The starting design is a 65-residue minibinder that lays two helices against a mostly helical surface of its target, a DUF3572 family protein from Rhodospirillales.

Target sequence, possibly a single domain: MKQEQAETLALQALSFLVEDEDRLDRFLALSGLDQNDLRDRIADPAFLGGVLDHILGHEPDLLDFAAAADIDPTVVLRARATLPGVNPDW

Starting design: SESMYERLARRFGALFRFLMRAQEEAASGENGEEEVEALRRHYERLFARALRVQRRQEEERLAAQ

Folding the sequences together gives this model.
């Protein structure tokens, strides 16, 4: 998987999170970020890797996102492996 | 049936409207309008890139059949 493909998937995952108040609230609370941080970091490959880390660490969101995107959940893991950054809680 | 482009446009549209709304709410200073316009152009570039990536990935998938 190429990095641009992984970044595009991560942006779709972020869209999935922001569409549901409970999912968004969990992501912001666990990451310690607010909406301005999302806006400022949306093109940062390391931040996008962190979005996928959140999805991978929360199985209900992973399965729901993969279904909505019409992909196998393992595709999300491969995309994460392509992006920089480390989230210690993933 | 919804095309790949329609699905991608819907998903990024929702995200970008959400983030644009947050920026507009915060943009009360002297540079607020410039910041909103810069962010909109940034999102347009991200969307254009996403379309290119998805088209390329679809072309590669078809070539592998």
């Amino acid at each position: 998987m190429k990095q641009e493909q992984a970044e595009t998937l991560a942006l779709q995952a972020l869209s999935f999170l922001v569409e549901d108040e409970d999912r968004l609230d969990r992501f912001l609370a666990l990451s310690g970020l607010d909406q301005n941080d999302l806006r400022d970091r949306i093109a940062d490959p390391a931040f996008l890797g962190g979005v996928l880390d959140h999805i991978l660490g929360h199985e209900p969101d992973l399965l729901d996102f993969a279904a909505a995107a019409d992909i196998d959940p393992t595709v999300v893991l491969r995309a994460r492996a392509t992006l920089p950054g480390v989230n210690p809680d993933w | 049936s919804e095309s790949m482009y329609e699905r991608l446009a819907r998903r990024f549209g929702a995200l970008f409207r959400f983030l644009m709304r947050a920026q507009e709410e915060a943009a009360s200073g002297e540079n607020g309008e410039e910041e909103v316009e810069a962010l909109r152009r940034h999102y347009e570039r991200l969307f254009a890139r996403a379309l290119r990536v998805q088209r390329r990935q679809e072309e590669e998938r078809l070539a592998a059949q």

Target residues are always marked as such; all others are the binder's. On helix 1, F12, L15, F18 and L19 cover a hydrophobic stretch that includes target L11, V18 and L38. Helix 2 runs from target R39 and I42 to target E4, Q5 and T8.

Nothing here is measured in a lab: every structure and every effect comes from a computer prediction. Each step mutates the template, meaning the best design so far, and is compared with it.

## Step 1: Position 12

Problem: What does F12H do?

Solution: F12H is predicted to impair binding. F12 rests against target L11 and Q12, and the variant cannot be placed reliably. Histidine is smaller and more polar, so it probably makes a poorer partner for the leucine.

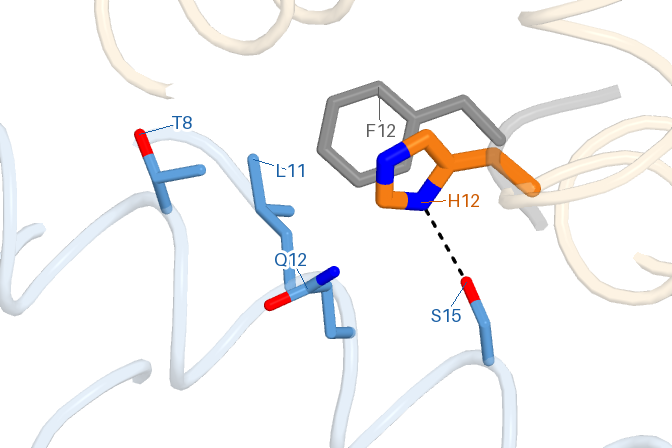
F12H near target T8, L11, Q12 and S15, with the old side chain gray, the new one orange and target residues blue. Only one of the repeated predictions is pictured each time, with dashes for its possible hydrogen bonds; the discussion ignores those that don't recur across predictions.

## Step 2: Positions 18, 42 and 49

Problem: How do F18A, H42L and R49N fare together?

Solution: Predicted binding is impaired, and the pose is uncertain. In the template, F18 covers target V18, L24 and Q35, H42 grazes target I42 and A43, and R49 forms a salt bridge with target E7. Losing the ring is a plausible cause, but no mutation is isolated.

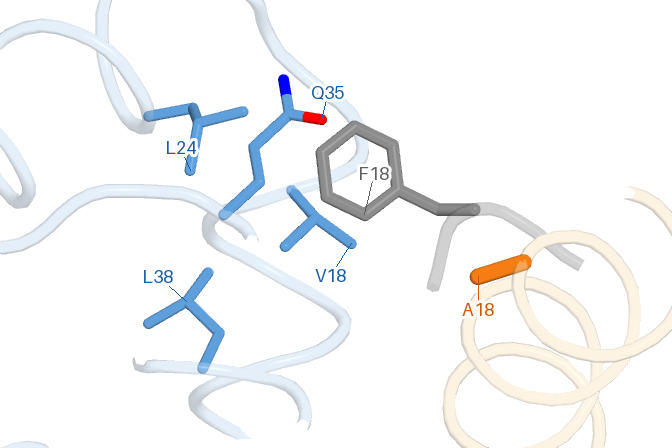
F18A laid onto the earlier pose, with target V18, L24, Q35 and L38.

## Step 3: Position 22

Problem: What follows from A22L?

Solution: A22L is predicted to improve binding and enters the template. Like alanine, leucine meets target Q35, presumably covering it more fully. Elsewhere, F18 gains target L38 and R49 gains target E4, while Q54 leaves target T8.

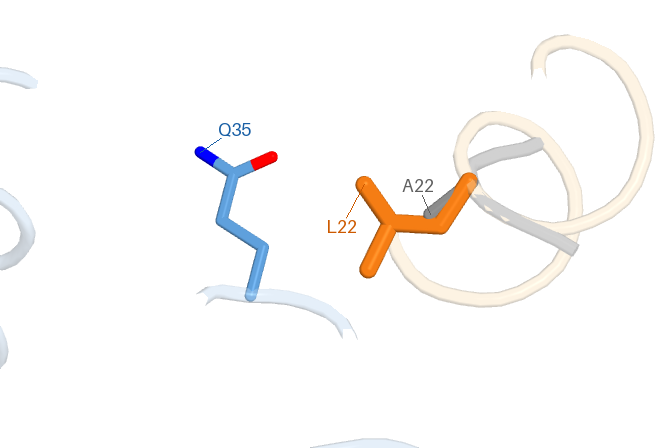
A22L beside target Q35.

## Step 4: Position 57

Problem: How does Q57H compare?

Solution: The model predicts impaired binding. Q57 lies against target Q5, and the variant has no dependable pose. A rigid ring may fit this polar spot less well than a flexible amide.

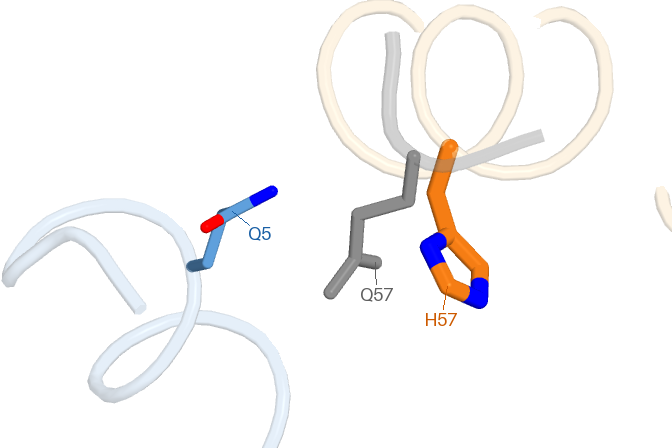
Q57H beside target Q5.

## Step 5: Positions 39 and 43

Problem: What happens with L39Y and Y43L?

Solution: The pair is predicted to improve binding greatly, and both are kept. Y39 retains leucine's packing against target R39 and adds a hydrogen bond to its backbone. Y43 has no stable contact, and L43 only brushes target I42.

Meanwhile L22, F47 and A50 gain target R39, L11 and T8 respectively, L15 leaves target I42, and R49 loses its bridge to target E7. The new hydrogen bond may anchor helix 2, though either mutation could contribute.

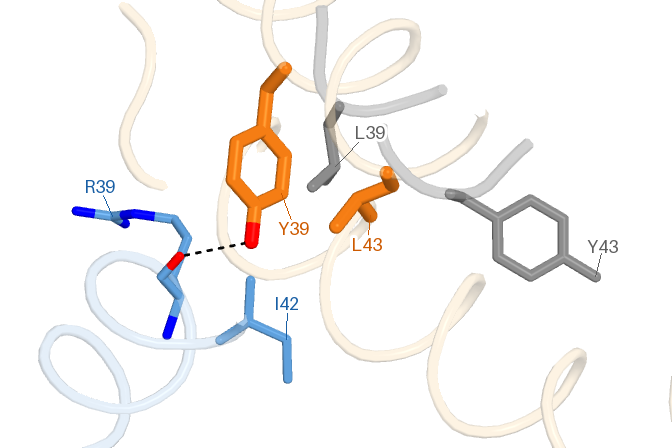
L39Y and Y43L with target R39 and I42.

## Step 6: Positions 8, 46 and 53

Problem: What do L8K, L46P and V53A do?

Solution: They severely impair predicted binding. Position 8 skims target Q12 either way. P46 meets target A43 instead of target L11 and I42, A53 keeps target E4 but loses target Q5, and F47 leaves target L11. Proline lacks the backbone NH that a helix needs, making it the likeliest culprit.

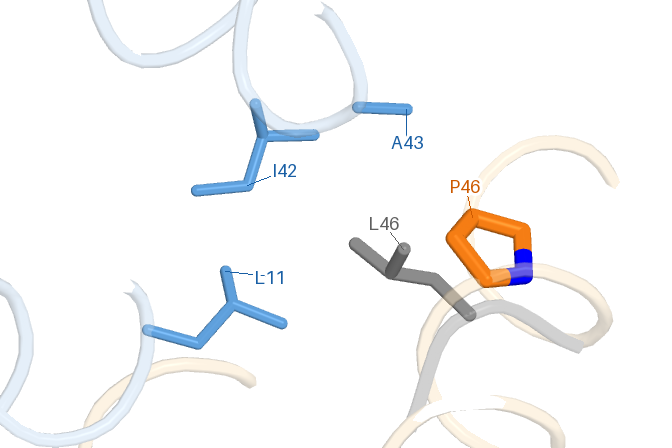
L46P with target L11, I42 and A43.

## Step 7: Position 54

Problem: What is the effect of Q54V?

Solution: Predicted binding hardly changes, so the template stands. Glutamine rests on target T8, whereas valine only grazes target T8 and Q12. V53 gains target T8 as Q57 loses target Q5, perhaps an even trade.

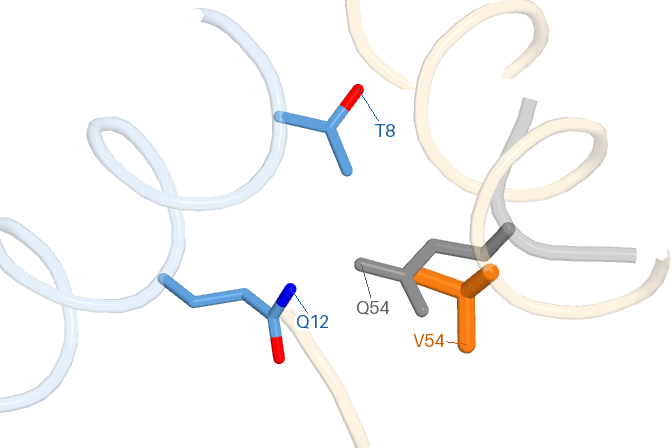
Q54V near target T8 and Q12.

## Step 8: Positions 15, 46 and 54

Problem: How do L15A, L46V and Q54T compare?

Solution: The set is predicted to be about neutral and is not kept. L15 spans target L11, L14, S15 and V18; alanine keeps only target S15, gaining a backbone hydrogen bond there as R11 loses one. V46 holds target L11 but drops target I42. T54 loosens from target T8, which F12 picks up. The full reach of these leucines seems dispensable.

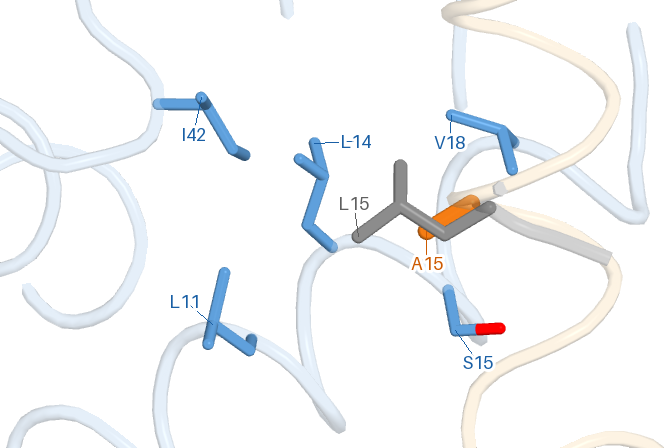
L15A with target L11, L14, S15, V18 and I42.

## Step 9: Positions 15 and 47

Problem: What comes of L15W with F47V?

Solution: Binding is predicted to be greatly impaired. W15 retains only target S15, and V47 trades target L11 for glancing contact with target V18 and I42. The pose shifts, separating L22, L46 and A50 from target R39, L11 and T8 respectively. Since alanine is tolerated at 15, tryptophan may be too bulky, although F47V could share the blame.

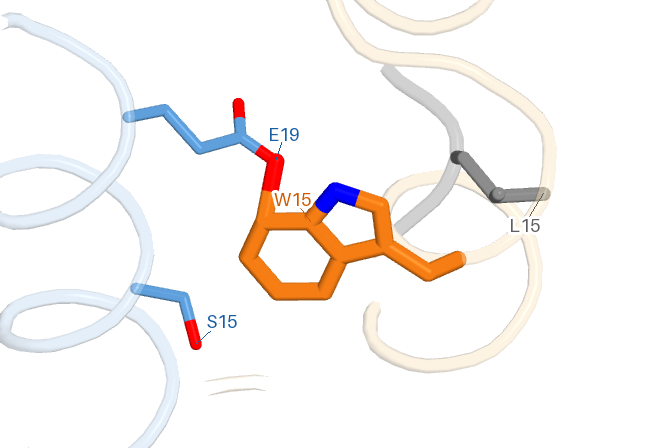
L15W near target S15 and E19, with the old binder laid onto the new pose.

## Step 10: Positions 8, 11 and 18

Problem: What do L8A, R11G and F18Y do together?

Solution: They improve predicted binding, and all three join the template. Y18 keeps target V18 and L24, reaches target L38, and hydrogen-bonds to target Q35, which F18 merely lies against. A8, like leucine, skims target Q12. G11 preserves the backbone hydrogen bond to target S15, while R7 takes over the bond to the backbone of target A68.

V53 gains target T8, Q54 loosens from it, and F47 leaves target L11. Tyrosine plausibly suits a hydrophobic patch with a polar rim, but its share of the gain is unknown.

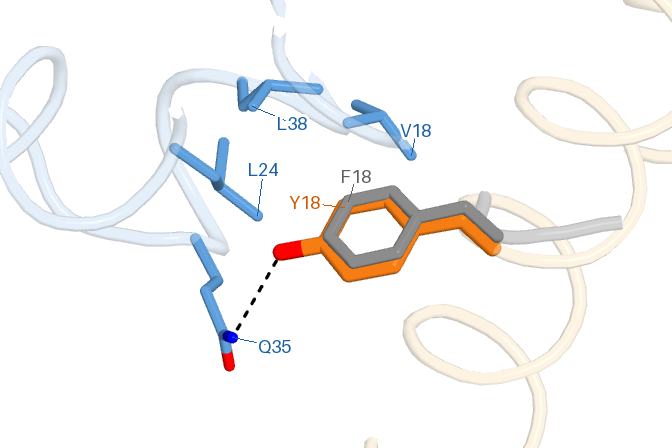
F18Y with target V18, L24, Q35 and L38.

## Step 11: Position 18

Problem: How does Y18W fare?

Solution: Y18W leaves predicted binding about level, so tyrosine stays. Tryptophan covers target V18, L24, Q35 and L38 without the hydrogen bond, and L19 loses target L38. The larger ring may offset those losses.

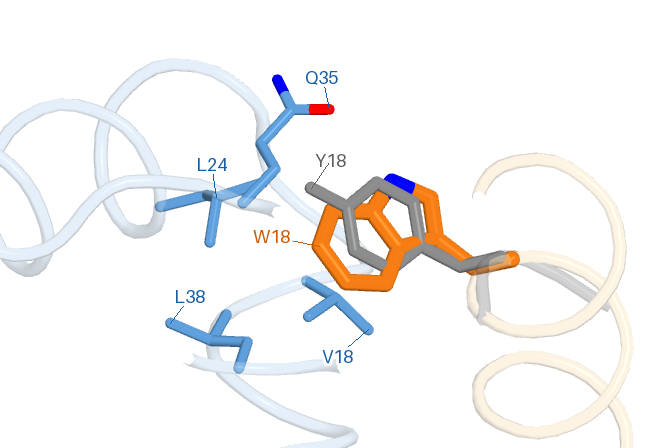
Y18W with target V18, L24, Q35 and L38.

## Step 12: Position 54

Problem: What does Q54V do on the current template?

Solution: Here Q54V is predicted to improve binding and is carried forward. Both side chains only graze target T8 and Q12, so local contacts do not explain it. Elsewhere, L46 gains target A43, R49 gains target E4, and R61 hydrogen-bonds to the backbone of target D70, while Q57 leaves target Q5. Compare step 7: a mutation's effect can depend on its background.

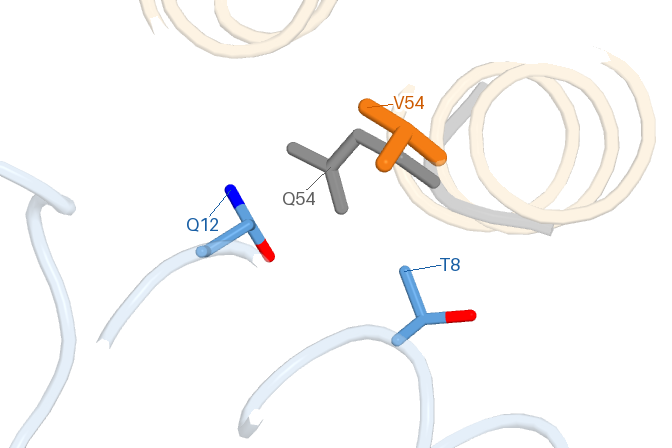
Q54V beside target T8 and Q12.

## Step 13: Positions 39 and 53

Problem: What happens with Y39S and V53L?

Solution: Together they are predicted to impair binding. Serine loses tyrosine's hold on target R39, probably for lack of reach. L53 keeps target E4 but drops target Q5 and T8. Q23 also loses its hydrogen bond to target R39, and L46 leaves target A43. Either mutation could be responsible.

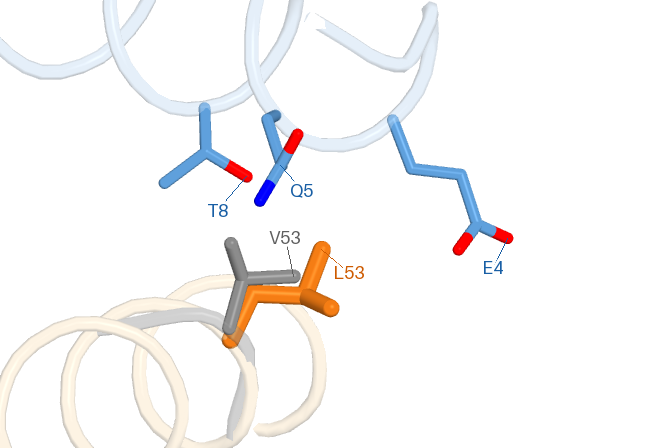
V53L with target E4, Q5 and T8.

## Step 14: Positions 18 and 23

Problem: How do Y18L and Q23A compare?

Solution: Little change in binding is predicted, and neither is kept. Of tyrosine's partners, L18 retains only target V18, which L15 loses. A23 gives up glutamine's hydrogen bond and scarcely reaches target R39. The contacts do not explain this tolerance, but neither original side chain appears essential.

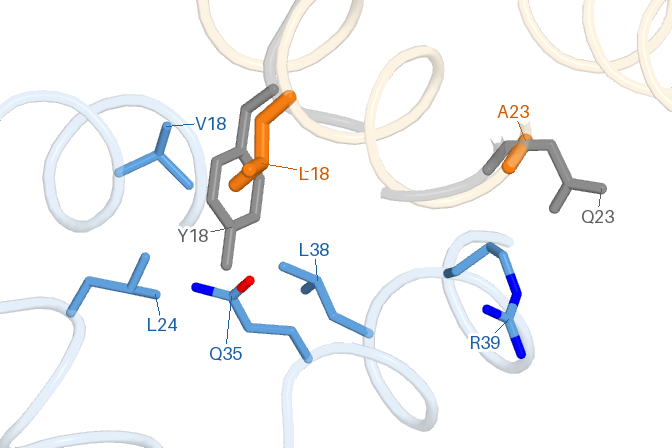
Y18L and Q23A with target V18, L24, Q35, L38 and R39.

## Step 15: Positions 8 and 39

Problem: What follows from A8P and Y39N?

Solution: This pair sharply impairs predicted binding. Position 8 moves its faint contact from target Q12 to target A68. N39 loses target R39, as does L22; Q23's hydrogen bond to it disappears, and L46 leaves target A43. The resemblance to step 13 suggests that tyrosine matters, though proline may also distort helix 1.

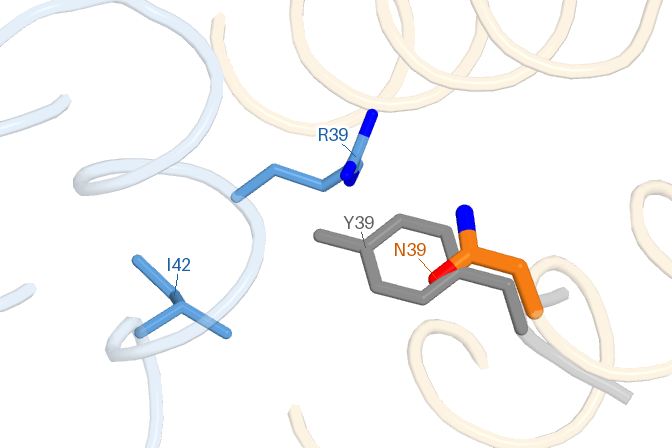
Y39N near target R39 and I42.

## Step 16: Position 42

Problem: What does H42Y do?

Solution: Predicted binding stays much the same, so histidine remains. H42 brushes target I42 and A43, whereas tyrosine settles against target I42. L46 loses target A43 and A50 loses target T8, possibly cancelling the gain.

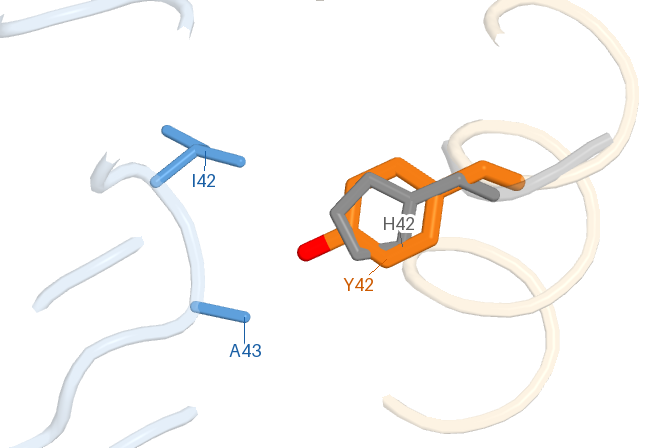
H42Y with target I42 and A43.

## Step 17: Position 7

Problem: What is the effect of R7D?

Solution: R7D makes little difference to predicted binding and is not adopted. Arginine hydrogen-bonds to the backbone of target A68, which aspartate hardly reaches. That bond seems to contribute little, perhaps because water can replace it.

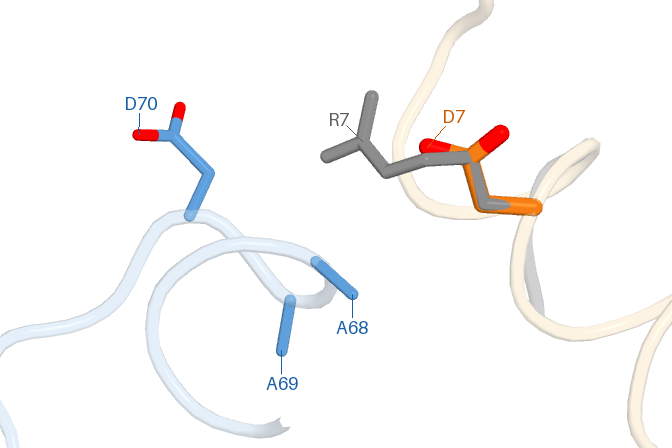
R7D near target A68, A69 and D70.

## What the predictions favor

The best design in the series: SESMYERAARGFGALFRYLMRLQEEAASGENGEEEVEAYRRHLERLFARALRVVRRQEEERLAAQ

It carries L8A, R11G, F18Y, A22L, L39Y, Y43L and Q54V. Its interface is modelled with confidence, and its predicted binding is greatly improved over the start.

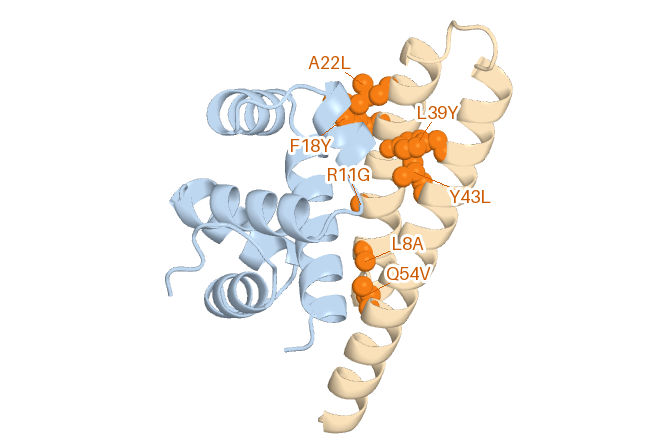
The final complex, with the target pale blue, the binder pale orange and side chains that differ from the start as orange spheres.

On helix 1, the predictions favor hydrophobic cover: phenylalanine at 12 against target L11 and Q12, and leucine at 22 against target Q35 and R39. Position 18 accepts tyrosine, tryptophan or leucine over target V18, and position 15 accepts leucine or alanine.

On helix 2, they favor tyrosine at 39, reaching the backbone of target R39, introduced together with leucine at 43. Leucine or valine suits 46 beside target L11, and valine suits 53 and, in this background, 54. Around this core, R10 forms a salt bridge with target E19, R49 and R56 with target E4, and R61 with target D70, though none is tested alone.

The predictions argue against histidine at 12 or 57. With less certainty, because these mutations come in combinations, they also disfavor proline within either helix, short polar residues at 39, tryptophan at 15 and alanine at 18.